# Side-chain swaps in a minibinder against a Fibrobacter ferritin family protein

The target was a ferritin family protein from Fibrobacter sp., possibly a single domain of it. Its site was a largely hydrophobic helical surface, bordered by glutamates and a tyrosine-bearing loop.

Target sequence: MANVFNAGEVFGIGIQIEKNGRSFYAAAAAKTNNPSSKALFSELANWEGEHVTFFENLRDSLPGGAQQEIEYDPDNIVHLYLKSLADSMVFSSGVKTGLDGLESYSDIIKKALEMEKESVVVYTSMKEIVPENMGKSEIDKLIKEEIKHIGQLTKALNNK

Starting minibinder, 81 residues: SEEEEDKEVIERLKKAEEQLKELEDKVDPEMSEMLAKLRKRVREVAKDGTLEGKKQFLAFVKFIVHLTRISLKFGEFGKSQ

Computed backbone of the complex, before any changes:
Amino acid sequence: MANVFNAGEVFGIGIQIEKNGRSFYAAAAAKTNNPSSKALFSELANWEGEHVTFFENLRDSLPGGAQQEIEYDPDNIVHLYLKSLADSMVFSSGVKTGLDGLESYSDIIKKALEMEKESVVVYTSMKEIVPENMGKSEIDKLIKEEIKHIGQLTKALNNK
Amino acid sequence: SEEEEDKEVIERLKKAEEQLKELEDKVDPEMSEMLAKLRKRVREVAKDGTLEGKKQFLAFVKFIVHLTRISLKFGEFGKSQ
């Protein structure tokens, strides 16, 4: 097989990250009794759902066989690792939400902040590998939106 | 200059190598073996790659590092000590 990497697989990873985030926020909303906190988590879950659609649209808009050669990866390790990682992130059932052992609203918000910040870092690195004509600027818009989420969560943590 | 940029990219590749090594102990054996092979390639690219090749490879390695980290954090969400 040629030493290639395709943006469709990258966007599939984005889909899975956002699905996991949606599940986290949905579970947080269900676990939280405070109405304003429940509303915040429900809103964030909806935004993560919008991001799933965002990545699905990017992937569906790719030209057929959109692939990128990775110089210096003759054994195709990047592709193989990304495939293994994507498969492990999907884990088709029994998705753990990460809420077990998080007893307080503050703990849930701190974990959410960690997750959102890590997503920003991941999507920033994704932007670097995605060609300009395959959605690089659209990923930048997503990053800006994730930063808004960090702002909302930071306010929530400080205004409990 | 291009020479200064090359030195900076080499230093970033060395940092990425350290990050890959840290992650090797945190993933399953099959993925750990792939990270070790990737880390060896990072060293080779830092030594012998063109500037643009180094930059491209660095971008993919950084993506792998950050994806691995977020994947581990998702796995940790359900754990308790």

The binder engaged the site mainly through its second and third helices. Every structure and every verdict on binding here came from computation, not experiment. Each step was made on, and compared with, the best design so far, called the incumbent.

## Step 1: Positions 38 and 57

The swaps were L to I at position 38 in helix 2 and F to H at position 57 in helix 3. The leucine had rested on target I77, the phenylalanine on target Y72.

The pair was computed to be strongly unfavorable. Binder I38 reached target I77 and Y81, but H57 only grazed target E71 and Y72. A smaller, more polar ring probably supported the loop tyrosine poorly.

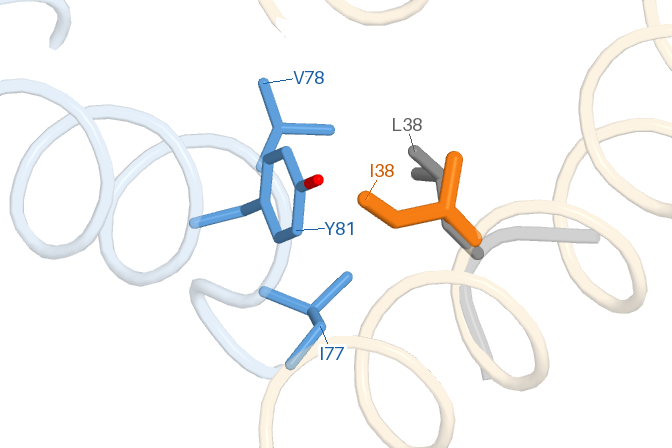
L to I at position 38 near target I77 and Y81, with the old side chain gray, the new one orange and target residues blue. Dashes in these pictures mark polar contacts in a single prediction; some don't hold up in repeat predictions, and the text doesn't count them.

## Step 2: Positions 49 and 60

G to A at position 49 came with F to L at position 60. The loop glycine had brushed target Y72, while the helix 3 phenylalanine sat among target F5, I70, V78 and I129.

This was computed to be unfavorable. Binder A49 leaned on target Y72, but binder T50 lost its backbone hydrogen bond to that residue. The new leucine gave up target F5 and V78, suggesting an underfilled pocket.

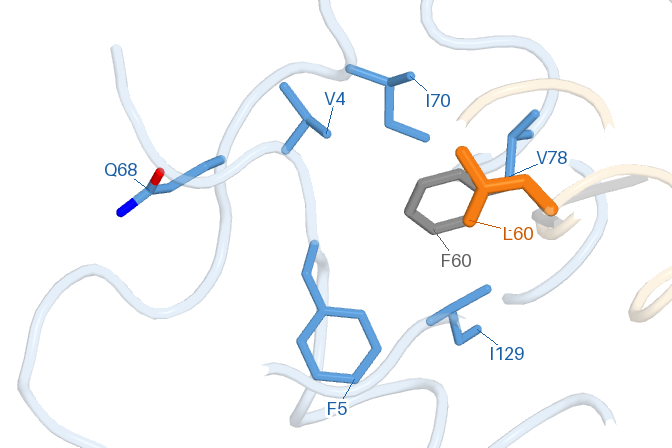
F to L at position 60 among target F5, I70, V78 and I129.

## Step 3: Positions 63 and 66

Helix 3 received F to W at position 63 and H to Y at position 66. Binder F63 had occupied a pocket of target V10, L82, S125, M126 and I129, and H66 had covered target V121 and V122.

The computed outcome was heavily unfavorable. Tryptophan added target I13, tyrosine lost target V122, and binder F57 came off target Y72. The bulkier rings may have disturbed how the helix sat.

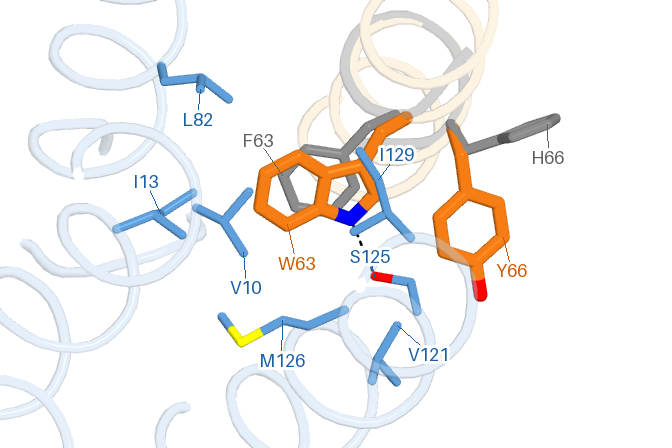
F to W at position 63 and H to Y at position 66 near target V10, I13 and V121, with the old binder overlaid on the new pose.

## Step 4: Positions 64 and 69

Next came I to M at position 64 and R to M at position 69, both in helix 3. The isoleucine had contacted target V78 and Y81, and the arginine had skimmed target E118.

Together they were computed to be very unfavorable. Binder M64 added target L82, while M69 found no lasting partner. These contacts did not explain so large a drop.

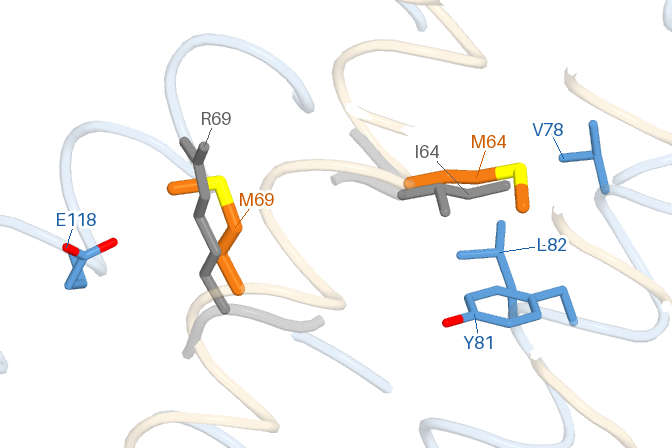
I to M at position 64 and R to M at position 69, with target V78, Y81, L82 and E118.

## Step 5: Positions 67 and 71

This step paired L to D at position 67 with S to Y at position 71. On helix 3, the leucine had nestled against target I13, L85 and V122, with the serine just reaching target L85 and M89.

The result was computed to be strongly unfavorable, and the binder could not be placed reliably. Burying a carboxylate among hydrophobic residues was a likely cause, though tyrosine may also have crowded the interface.

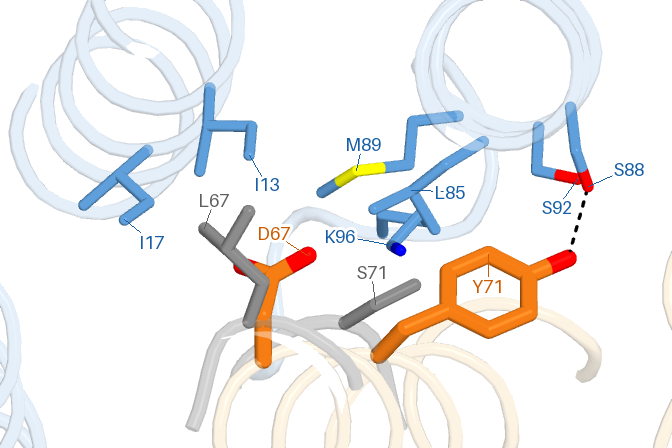
L to D at position 67 and S to Y at position 71 near target I13, L85 and M89.

## Step 6: Positions 38 and 57

L to A at position 38 and F to D at position 57 replaced the side chains lying on target I77 and Y72, respectively.

The computed effect was sharply unfavorable. Alanine made no steady contact, and aspartate hardly reached target Y72. Binder V45 and T50 also lost their hold on that tyrosine, and the salt bridge from binder K62 to target E128 broke, although binder K73 gained one to target E118. Stripping hydrophobic bulk apparently loosened the loop end of the interface.

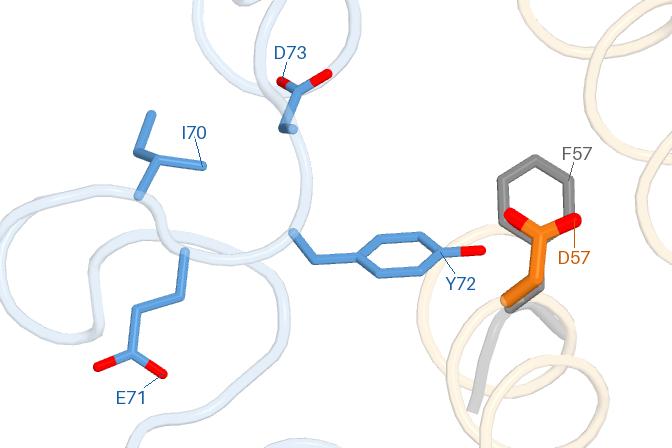
F to D at position 57 beside target E71 and Y72.

## Step 7: Positions 53 and 63

G to W at position 53 accompanied F to M at position 63. The helix 3 glycine had lightly touched target E71 and Y72, and the phenylalanine had filled the pocket around target V10 and M126.

This combination was computed to be highly unfavorable, with no trustworthy bound arrangement. Tryptophan may have lacked room by the loop, or methionine may have been a poor substitute for a ring.

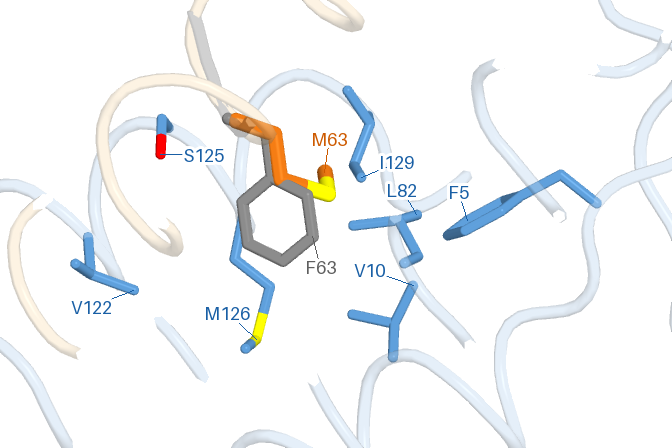
F to M at position 63 near target V10, L82 and M126, with the variant overlaid on the earlier pose.

## Step 8: Positions 62 and 67

The swaps were K to M at position 62 and L to R at position 67. The lysine had paired with target E128, and the leucine had met target I13, L85 and V122.

Computation rated them strongly unfavorable and left the pose uncertain, so the starting design remained the incumbent. Removing a salt bridge and pushing a charge into a nonpolar patch could both have contributed.

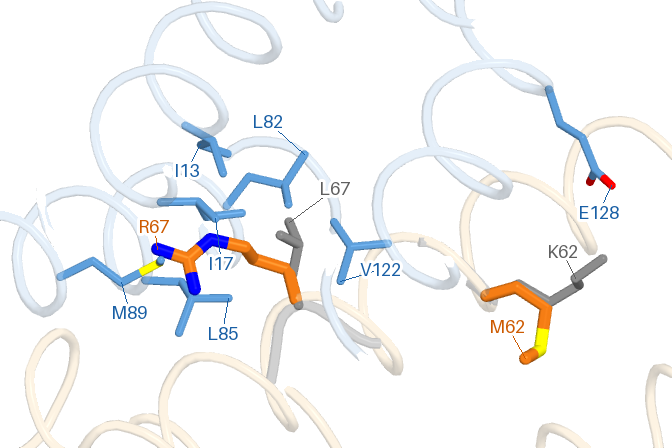
K to M at position 62 and L to R at position 67 near target L85, V122 and E128, overlaid on the earlier pose.

## Step 9: Positions 63 and 67

F to Y at position 63 was combined with L to V at position 67. The ring had sat in the target's V10 pocket, the leucine against target I13, L85 and V122.

The pair was computed to be favorable, and both swaps were kept. Binder Y63 retained the pocket contacts and hydrogen-bonded to the backbone of target V10, while V67 held target I13 and L85. The added bond plausibly helped, though neither swap was tested alone.

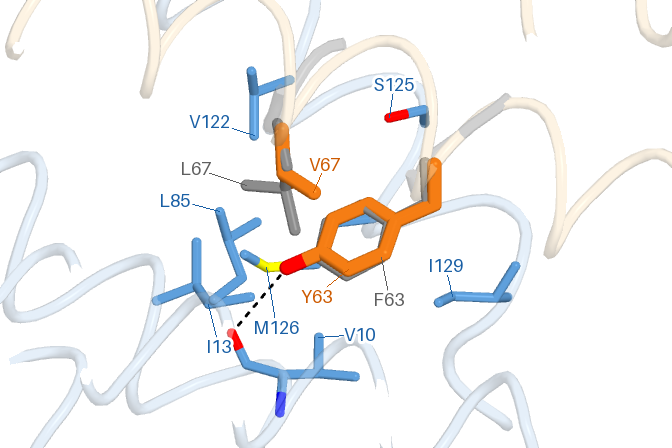
F to Y at position 63 and L to V at position 67, with target V10, I13, L85 and M126.

## Step 10: Positions 35 and 63

L to Y at position 35 came with Y to V at position 63. The helix 2 leucine had lain on target Y81, and the tyrosine had occupied the target's V10 pocket.

A strongly unfavorable outcome was computed. Binder Y35 hydrogen-bonded to target Y81, but V63 touched only target S125. The binder shifted and lost its salt bridge to target E128, probably because valine left the pocket largely empty.

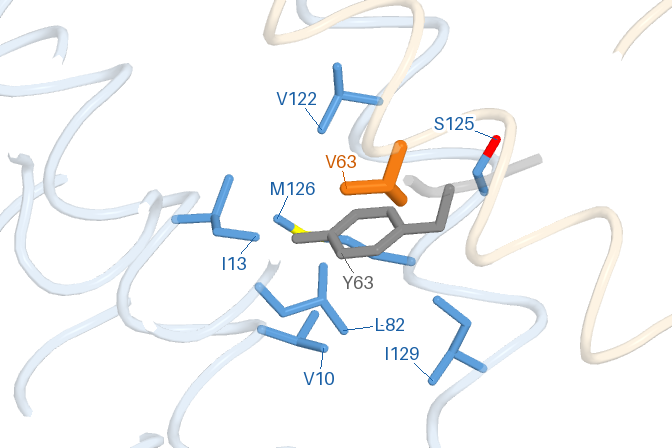
Y to V at position 63 among target V10, L82, S125 and M126.

## Step 11: Positions 64 and 70

Helix 3 took I to E at position 64 and I to L at position 70. In the incumbent, the former touched target V78, Y81 and L82, and the latter target I17, E118 and V122.

These swaps were computed to be very unfavorable, and no dependable complex emerged. A buried glutamate seemed a likelier cause than the conservative leucine.

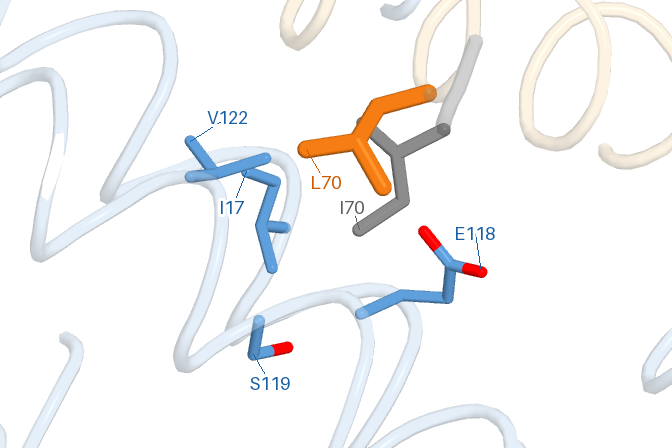
I to L at position 70 near target I17, E118 and V122, overlaid on the earlier pose.

## Step 12: Positions 34 and 70

M to Q at position 34 joined I to F at position 70. The helix 2 methionine had covered target L80 and Y81, and the isoleucine target I17, E118 and V122.

Computed to be favorable, this design became the incumbent. Binder Q34 stayed on target Y81 and hydrogen-bonded to target S84, while F70 added target S119. Binder F74 gained target K111 and E114, although Y63 lost its hydrogen bond and V67 left target I13. The new polar contact, fuller aromatic packing or both may have accounted for the gain.

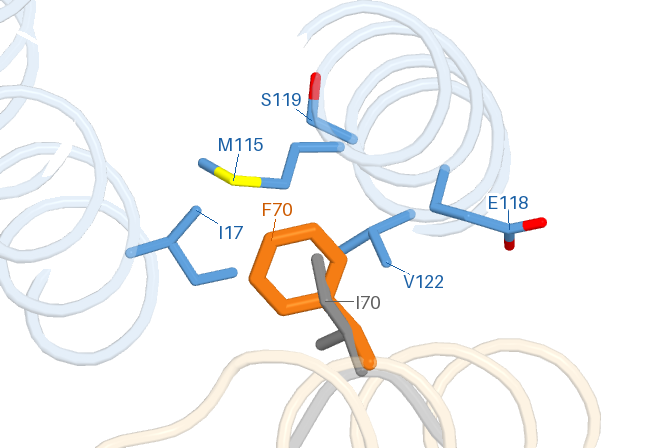
I to F at position 70 with target I17, E118, S119 and V122.

## Step 13: Positions 59 and 77

The swaps were A to K at position 59 in helix 3 and F to L at position 77 in the following loop. The alanine had grazed target E128 and I129, and the phenylalanine by now lay on target L85, S88 and M89.

The change was computed to be neutral and was not kept. Lysine rested against target E128, leucine retained only target L85, and binder R41 gained a salt bridge to target D75. Gains and losses may have cancelled.

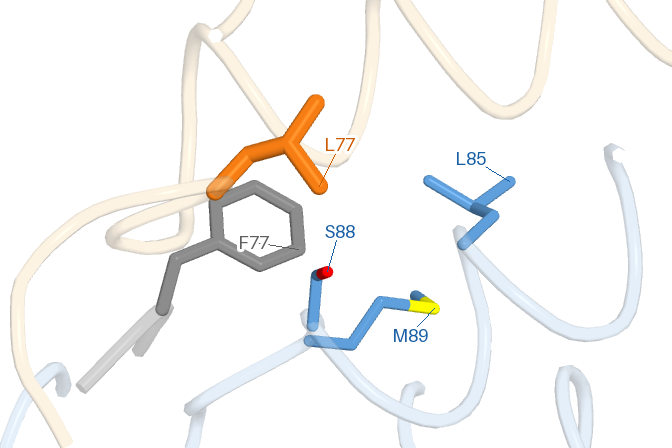
F to L at position 77 beside target L85, S88 and M89.

## Step 14: Positions 75 and 77

The same loop received G to M at position 75 and F to Y at position 77. The glycine had no stable partner, whereas the phenylalanine touched target L85, S88 and M89.

With the computed outcome essentially unchanged, the incumbent stayed. Methionine reached target Q16, I17, N20 and M89, while tyrosine kept only target S88. Extra packing from a potentially flexible tail may have been worth little.

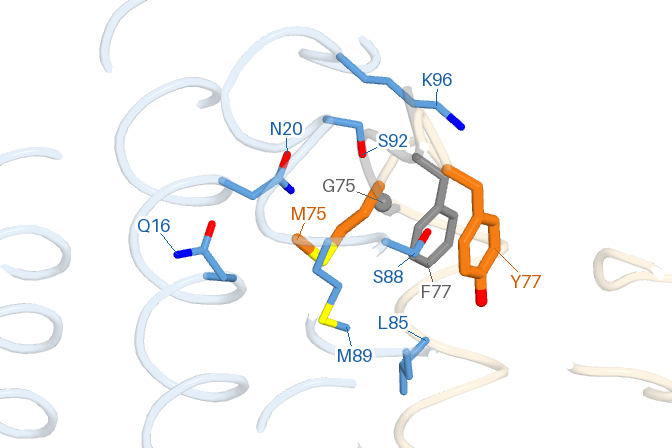
G to M at position 75 and F to Y at position 77 near target Q16, N20, S88 and M89.

## Step 15: Positions 73 and 80

K to R at position 73 was paired with S to A at position 80. The helix 3 lysine had formed a salt bridge with target E114, and the tail serine had made no steady contact.

The pair was computed to be neutral and was dropped. Arginine bridged target E114 and E118, alanine stayed unengaged, and binder R41 paired with target D75. Competition from water may have limited the value of these added bridges.

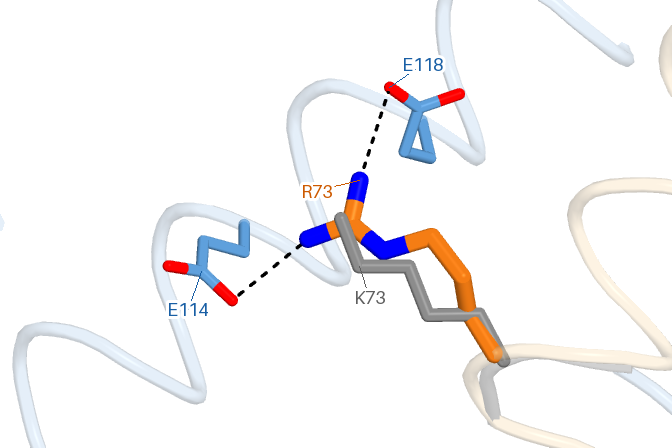
K to R at position 73 with target E114 and E118.

## Step 16: Positions 63 and 67

Y to F at position 63 and V to L at position 67 restored the starting residues. The tyrosine had filled the target's V10 pocket, and the valine had touched target L85 and V122.

The computed effect was neutral, leaving the incumbent in place. Phenylalanine made the same pocket contacts, and leucine met target I13 and L85. The advantage seen in step 9 may have faded once the tyrosine's hydrogen bond was gone.

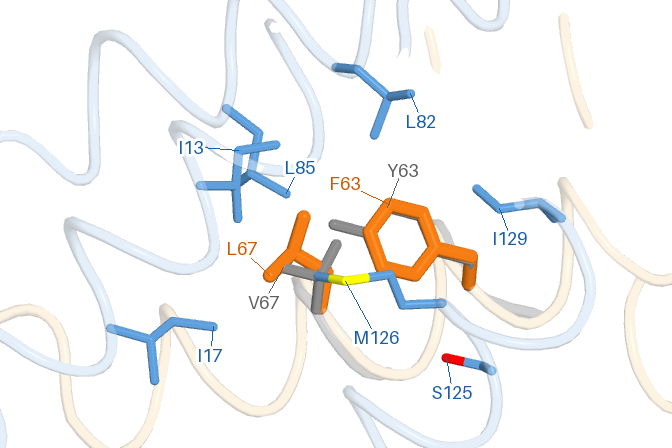
Y to F at position 63 and V to L at position 67 near target I13, L82, L85 and M126.

## The final design and what the predictions favored

The best design came from step 12 and was computed to be favorable relative to the start. It carried M to Q at position 34, F to Y at position 63, L to V at position 67 and I to F at position 70.

Final sequence: SEEEEDKEVIERLKKAEEQLKELEDKVDPEMSEQLAKLRKRVREVAKDGTLEGKKQFLAFVKYIVHVTRFSLKFGEFGKSQ

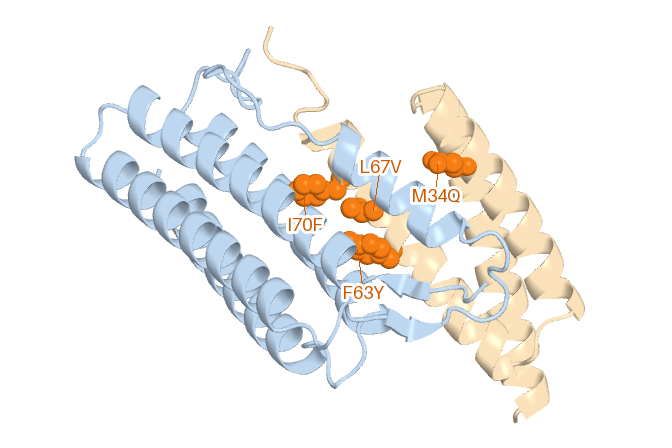
The final complex, with the target pale blue, the binder pale orange and side chains that differ from the start as orange spheres.

Because swaps came in pairs, preferences at single positions remained inferences. The predictions favored a hydrophobic face on binder helix 3, with F57 against target Y72, F60 reaching target F5 and V78, and F or Y at position 63 in the target's V10 pocket. That face continued through binder I64, V or L at position 67, and F70 beside target I17. On helix 2, they favored keeping L38 against target I77 and, together with binder F70, placing Q34 by target S84.

Extra salt bridges and tail contacts brought no clear predicted gain. The predictions argued against charges at binder positions 57, 64 and 67, smaller side chains in place of the rings at 57, 60 and 63, and enlarging 63 and 66 together.